Researcher: The target is the Arc-like DNA binding domain-containing protein from Martelella.

Target sequence: MAPKTNDKQRQSNQADYFPSRELDKYVLRMPDGLRDRIKRVAEENGRSMNAEMIARLEGSLEHDKVSRITKEDVEHALAIARGAEANERLLAGLAESSERLEAVTRRHLLHQVSALRSIASMFQTFMKAVQREKGVLSPDLSAMGDDAIANAHAVANDWEAIAQVDAKSDRDRQSR

Starting minibinder: MSRAELLEQAIESLKKRRKFLIDMREVVDKVVNGDEESEEEIEREERELERRKERADRAQERILRRFLL

Backbone model:
């Protein structure tokens, strides 16, 4: 039987130090100066050093996961864009009837509108995920991303409008 | 809008779409890699990519113009 004094000390210590058994624990050894840097950032963010480190580690792991998916999506989108260029060249080279060409061109434009809006949506999701990690992107990166998304929607809207005007113009010509 | 005007707008929109994809790629690369390239180097890479695509777009434009005329 363990000494009673030790049991009482263990009970008193356990009552005073409950959290260590409920959470994973690891002793992190830091290079000189890193602890002070984390302390300053934690104070800026209004939280403890422990909370700051946990938030940074969780954000980094989430950022890596989101970033890998987004990179794959970007490379896929670029491959689709290259194929769309080739298809546009083929359509231009096959145009023998203005009615047939116009129908195929409208379908092509609408497919590009759908693809472009999908890519912009995925990019906006990426931007939001990054904001969760740091709260705010740098002003330059945030502005560049926002401008790119706005440009994509402007292009999609222009193409969609062109497809509708083209169909309306053909109807007017036939009516006369 | 004439057929020629439609095709000119389509050609211009291809350039705008490509700029979007290049800008998106740049933002993703800067965020993911954490490596900072100089602003000058990024601009040079964008100019080089744009020149390559501009040549391809001009070839496409010449083909479209022959179709219209």
């Amino acid at each position: 039987m363990a000494p009673k004094t030790n049991d009482k000390q263990r009970q008193s210590n356990q009552a005073d130090y409950f959290p260590s058994r409920e959470l994973d624990k690891y002793v992190l050894r830091m290079p000189d100066g890193l602890r002070d840097r984390i302390k300053r950032v934690a104070e800026e963010n209004g939280r403890s050093m422990n909370a700051e480190m946990i938030a940074r580690l969780e954000g980094s792991l989430e950022h890596d996961k989101v970033s890998r998916i987004t990179k794959e999506d970007v490379e896929h989108a670029l491959a689709i864009a290259r194929g769309a260029e080739a298809n546009e060249r083929l359509l231009a080279g096959l145009a023998e009837s203005s009615e047939r060409l116009e129908a195929v061109t409208r379908r092509h434009l609408l497919h590009q509108v759908s693809a472009l809006r999908s890519i912009a949506s995925m990019f906006q999701t990426f931007m939001k995920a990054v904001q969760r990690e740091k709260g705010v992107l740098s002003p330059d990166l945030s502005a560049m991303g926002d401008d790119a998304i706005a440009n994509a929607h402007a292009v999609a809207n222009d193409w969609e409008a062109i497809a509708q005007v083209d169909a309306k113009s053909d109807r007017d010509r036939q009516s006369r | 809008m004439s057929r020629a005007e439609l095709l000119e707008q389509a050609i211009e929109s291809l350039k705008k779409r490509r700029k979007f994809l290049i800008d998106m790629r740049e933002v993703v690369d800067k965020v993911v890699n954490g490596d900072e390239e100089s602003e000058e180097e990024i601009e040079r890479e964008e100019r080089e990519l744009e020149r390559r695509k501009e040549r391809a777009d001009r070839a496409q434009e010449r083909i479209l113009r022959r179709f219209l005329l």

Modeller: All the complexes here are computed models, so every binding outcome is a prediction rather than a measurement.

Researcher: How does Arg17Met/Val28Trp, in the binder's first helix, fare?

Modeller: It ranks worse than the start, which remains our template, the best design so far. Binder Arg17 lies against target Trp159, and Val28 against target Thr70, Phe123 and Phe126. The mutant cannot be placed reliably. Tryptophan may be too bulky, but either swap could be responsible.

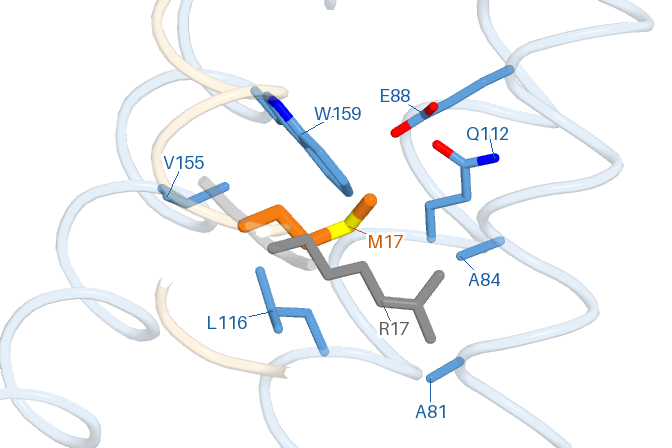
Arg17Met near target Gln112, Val155 and Trp159, with the old side chain gray, the new one orange and target residues blue. These views use one predicted model apiece and draw its polar contacts as dashes; the text counts only contacts that most of the models share.

Researcher: What about Arg3Ala, at the beginning of that helix?

Modeller: It is inferior by the score. Arg3 has no consistent target partner in the template, yet the mutant's binding position becomes uncertain. The contacts do not explain this.

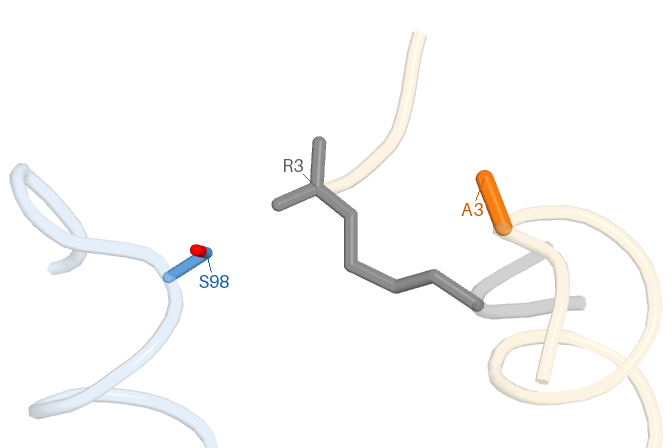
Arg3Ala overlaid on the template's pose, near target Ser98.

Researcher: And Leu14Ala/Met24Leu?

Modeller: That pair ranks worse. In the first helix, Leu14 rests on target Trp159 and Met24 on target Ile119 and Phe123. No dependable complex emerges for the mutant. Alanine offers less hydrophobic surface, and branched leucine is less adaptable than methionine, so both could contribute.

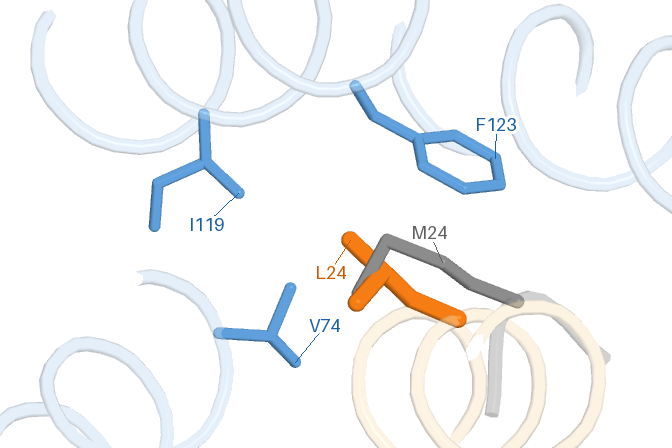
Met24Leu with target Val74, Ile119 and Phe123.

Researcher: What does Leu6Asn/Val27Leu/Gln60Leu do?

Modeller: It ranks worse. Leu6 touches target Ile162 and Val27 meets target Phe123 and Met144, while Gln60, in the second helix, has no regular partner. The new contacts are uncertain. Polar asparagine seems a poor match for isoleucine, though its effect is not isolated.

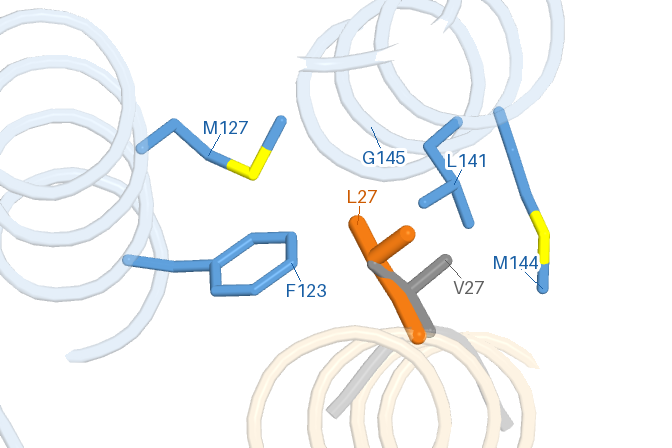
Val27Leu among target Phe123, Met127, Leu141 and Met144.

Researcher: How about Leu14Ala/Met24Ala/Leu69Gln?

Modeller: By the score, it is inferior. The alanines shorten side chains that reach target Trp159, Ile119 and Phe123, whereas Leu69, at the binder's tail, makes no lasting contact. Lost hydrophobic packing is a plausible cause, but the mutant's placement is too doubtful to confirm it.

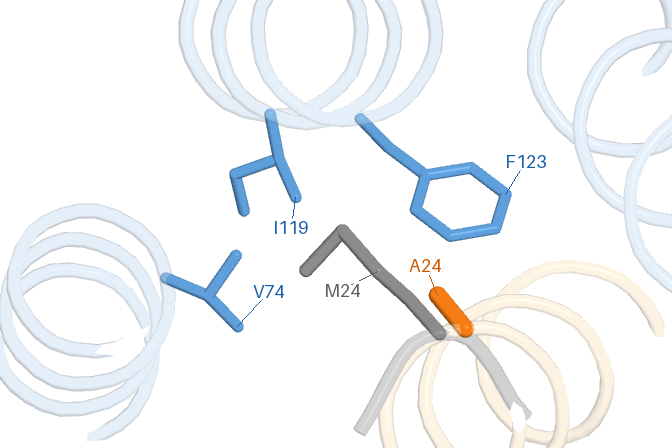
Met24Ala beside target Val74, Ile119 and Phe123.

Researcher: What happens with Phe20Leu/Leu21Gly/Phe67Tyr?

Modeller: The mutant ranks worse. Binder Phe20 nestles among target Leu116, Ile119, Ala120, Ala148 and Ala152. Leu21 only grazes target Ala77, and Phe67, in the second helix, has no stable partner. Without a reliable mutant complex, I can only infer that leucine underfills the ring's space or that glycine loosens the helix.

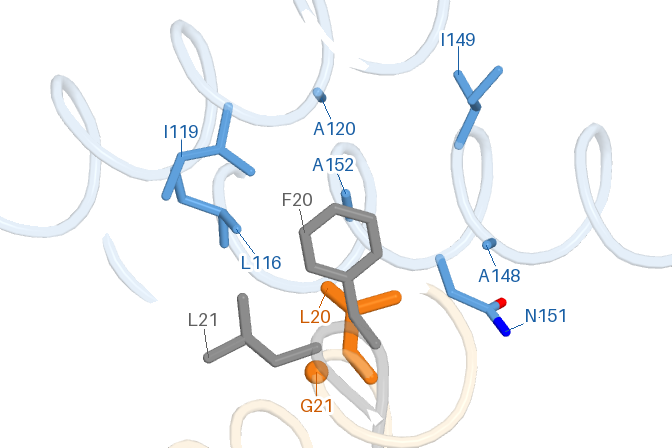
Phe20Leu/Leu21Gly with target Leu116, Ile119, Ala148 and Ala152.

Researcher: And Ser13Ala/Met24Leu/Glu26Gln?

Modeller: It is inferior to the template by the score. Ser13 brushes target Val155 and Trp159, Met24 meets target Ile119 and Phe123, and Glu26 leans on target Met144. The mutant has no convincing binding position. Met24Leu recurs here, but always comes with other swaps, so its role stays unproven.

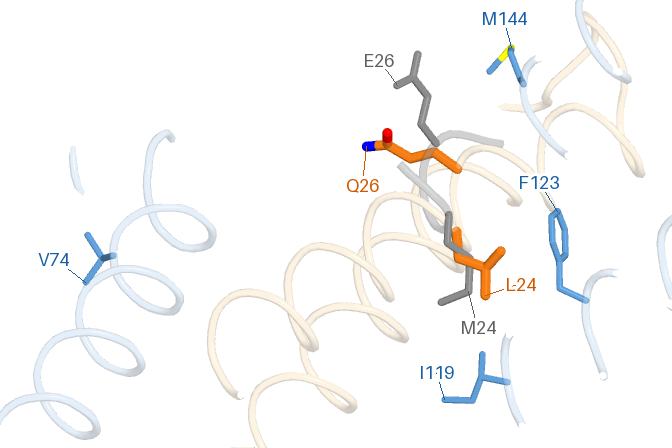
Met24Leu/Glu26Gln near target Ile119, Phe123 and Met144.

Researcher: What comes of Asn33Tyr, at the end of the first helix?

Modeller: It ranks about the same, and the template stays. Asparagine hardly reaches target Lys71, while tyrosine lies against it and forms a hydrogen bond. An added contact need not help, perhaps because water already satisfies such polar groups.

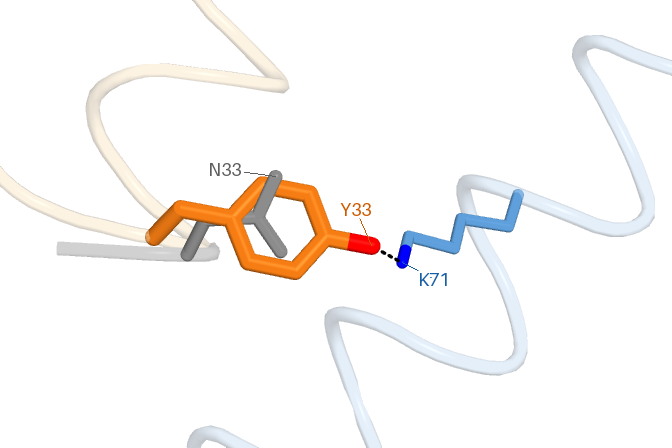
Asn33Tyr beside target Lys71.

Researcher: How does Arg25Asn/Val28Ile compare?

Modeller: It ranks better and becomes the template. Arg25 skims target Val74 and Glu75, while Asn25 has no persistent contact. Ile28 keeps valine's packing against target Phe123 and Phe126 and trades target Thr70 for Val74. The binder also shifts, bringing its Ile63 onto target Thr105. Isoleucine's extra carbon may suit this hydrophobic patch, but neither swap can take sole credit.

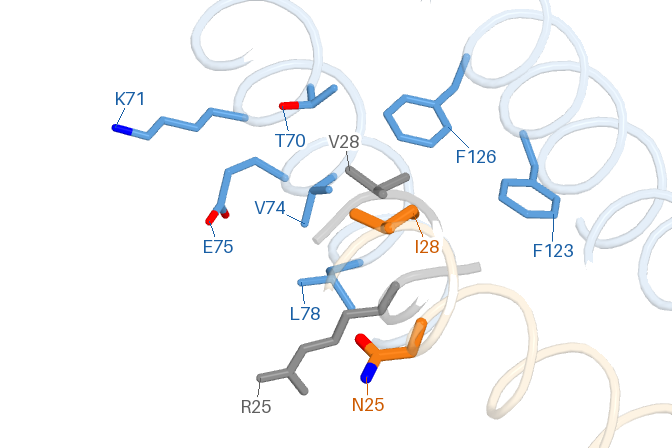
Arg25Asn/Val28Ile with target Val74, Glu75, Phe123 and Phe126.

Researcher: What does Arg3Lys do on that template?

Modeller: It ranks worse. Arg3 now forms a salt bridge with target Asp166, whereas lysine rests against target Val165 and Asp170. The binder moves, and its Ile63 leaves target Thr105. Positive charge alone seems insufficient, so arginine's reach and broad hydrogen-bonding tip may matter.

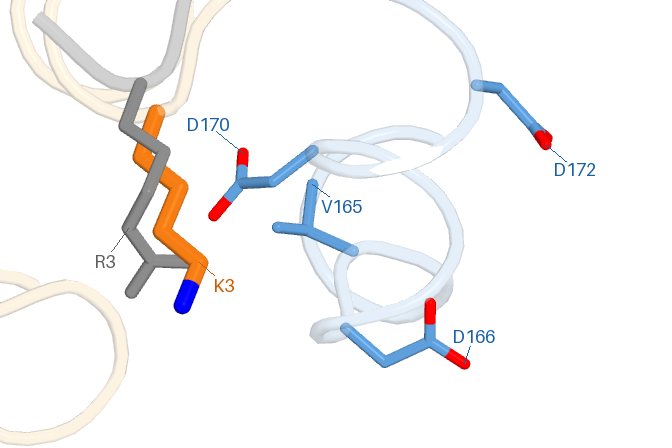
Arg3Lys near target Val165, Asp166 and Asp170.

Researcher: And Val27Ile/Ala56Lys?

Modeller: That ranks far worse. Val27 sits against target Phe123 and Met144, and Ala56, in the second helix, just reaches target Glu88. The mutant cannot be positioned with confidence. Either larger side chain might crowd the interface.

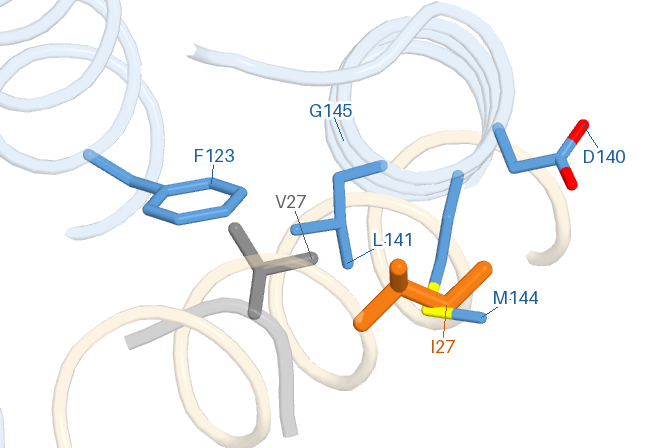
Val27Ile overlaid on the template's pose, with target Phe123, Leu141 and Met144.

Researcher: What about Glu26Arg, in the first helix?

Modeller: It is far superior by the score and joins the template. Both side chains lie against target Met144, and binder Ile63 loses its contact with target Thr105, so the contacts do not account for the gain. Reversing the charge may suit an acidic stretch that includes target Asp140, although no new salt bridge appears.

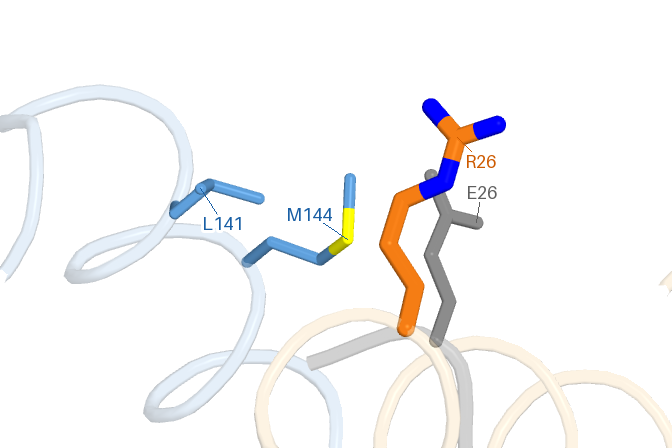
Glu26Arg beside target Leu141 and Met144.

Researcher: How does Arg3Met fare?

Modeller: This mutant ranks far worse. In the current template, Arg3 hydrogen-bonds to the backbone of target Asp166 and lies against target Asp170, forming a salt bridge. Methionine can supply neither polar interaction, which may be why no trustworthy complex emerges. Still, alanine ranks worse on a template lacking those bonds, so they may be only part of the reason.

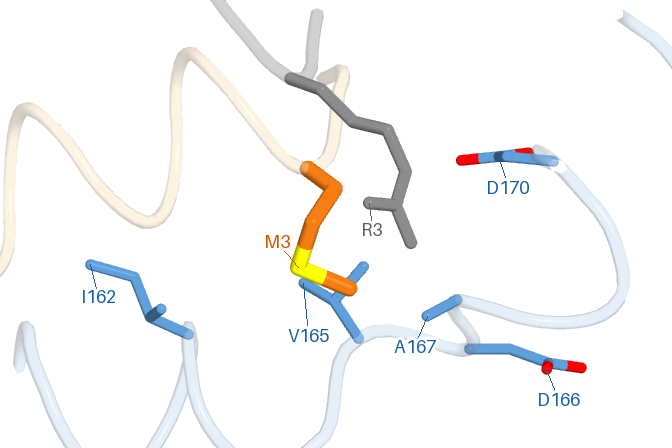
Arg3Met overlaid on the template's pose, near target Val165, Asp166 and Asp170.

Researcher: What happens with Asp23Ile/Ala59Leu/Ile63Trp?

Modeller: It ranks better, and all three swaps carry forward. Ile23 keeps aspartate's contact with target Met144 and adds target Ala148, replacing a charge beside nonpolar residues. In the second helix, Leu59 gives up alanine's faint touch on target Glu88. Position 63 moves from that glutamate to target Thr105, where tryptophan both packs and hydrogen-bonds.

Elsewhere, binder Arg3, Lys16 and Phe20 gain target Val165, Val155 and Ile149, respectively. Binder Arg26 and Val27 lose target Met144, and Ile28 loses target Phe123. This mutant alone cannot tell us which swap helps.

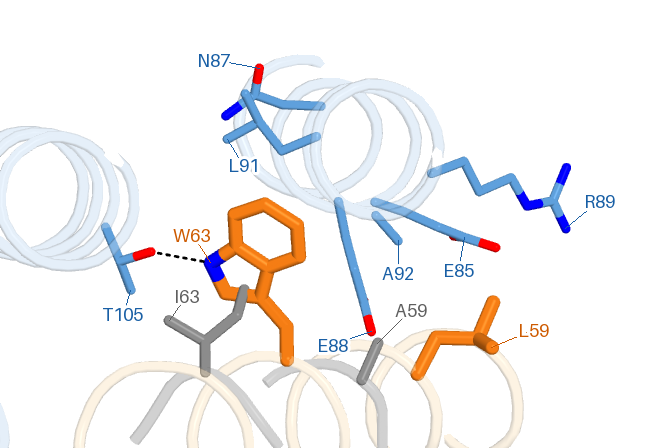
Ala59Leu/Ile63Trp with target Glu88, Leu91 and Thr105.

Researcher: And Gln9Leu/Trp63Ile?

Modeller: The pair is inferior by the score. Leu9, in the first helix, still touches target Asp158 but lacks glutamine's hydrogen bond to it. Ile63 loses the bond to target Thr105 and scarcely reaches it. Binder Phe67 and Leu68 gain contacts, while Arg3 loses target Val165 and a salt bridge with target Glu102, and Leu6 leaves target Ile162. Either missing hydrogen bond could matter.

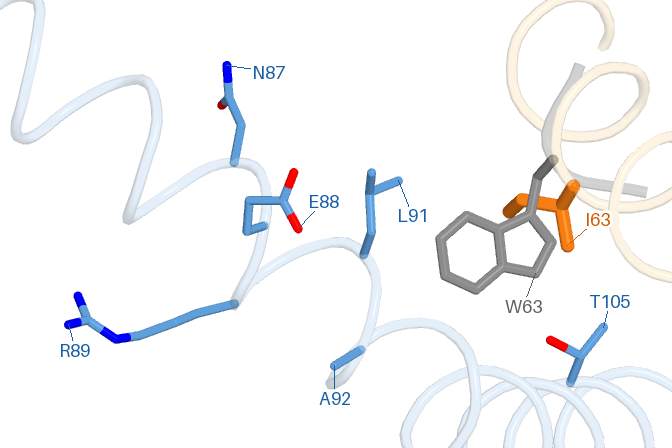
Trp63Ile near target Glu88, Leu91 and Thr105.

Researcher: How about Asp29Leu/Trp63Ile?

Modeller: It ranks worse. Neither residue at position 29 engages the target consistently, while Ile63 settles against target Glu88 and Leu91 instead of Thr105. First-helix contacts also rearrange, with Arg3 again losing its bridge to target Glu102. Both mutants that remove Trp63 fall behind, suggesting it contributes, though neither isolates it.

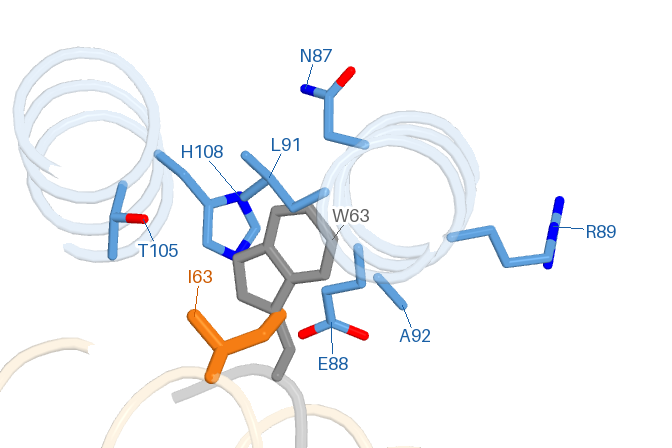
Trp63Ile with target Glu88, Leu91, Thr105 and His108.

Researcher: What does Lys16Val/Val31Tyr/Arg62His do?

Modeller: By the score, it is far inferior. Val16 keeps lysine's contact with target Val155 and adds target Trp159. Tyr31 keeps valine's contacts with target Phe126 and Val130 and adds target Val136. Position 62 has no regular partner either way. The binder shifts, however: its Leu6 and Leu7 leave target Ile162, with its Met1 and Gln9 taking over, and Arg3 leaves target Val165. The local gains may come at the cost of the overall fit.

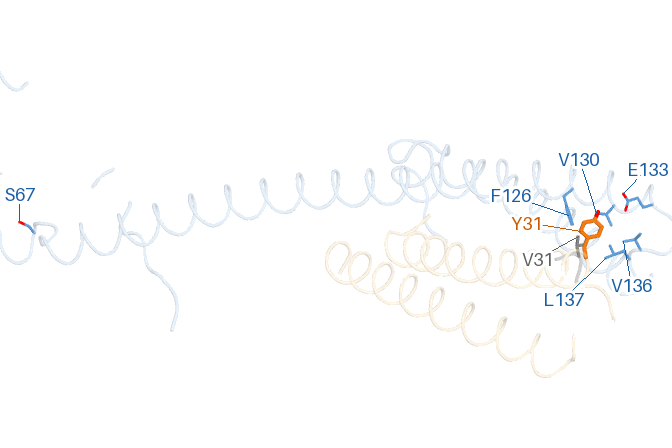
Val31Tyr among target Phe126, Val130 and Val136.

Researcher: Which design ranks best overall?

Modeller: The one carrying Asp23Ile/Arg25Asn/Glu26Arg/Val28Ile/Ala59Leu/Ile63Trp. It ranks far better than the start, and its interface is predicted with confidence.

Its sequence: MSRAELLEQAIESLKKRRKFLIIMNRVIDKVVNGDEESEEEIEREERELERRKERADRLQERWLRRFLL

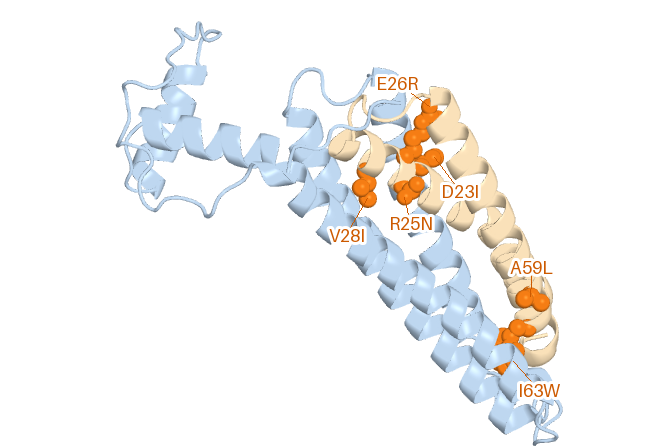
The whole final complex, with the target pale blue, the binder pale orange and side chains that differ from the start as orange spheres.

Researcher: So what does this target want from a binder?

Modeller: The predictions favor a hydrophobic stripe along the first helix. Aromatic Phe20 sits at its center, among target Leu116, Ile119, Ala148 and Ala152. Binder Ile23, Met24, Val27, Ile28 and Val31 supply medium-sized nonpolar side chains for the surface around target Phe123, Phe126 and Met144. In the other direction, Leu14 and Arg17 cover target Trp159, and Leu6 and Leu7 cover target Ile162.

Around that stripe, they favor arginine at binder positions 3 and 26, the preferences best supported by single swaps. Binder Gln9 and Ser13 offer hydrogen bonds to target Asp158, as Arg17 and Gln60 do to target Gln112. On the second helix, tryptophan at 63 appears to suit target Thr105, with binder Leu64, Phe67 and Leu68 adding nonpolar packing nearby.

The predictions argue against replacing Arg3, even with lysine, or keeping glutamate at 26. More tentatively, since these swaps come in groups, they disfavor shrinking Leu14, Phe20 or Met24, enlarging Val27, and putting bulky aromatics at 28 or 31.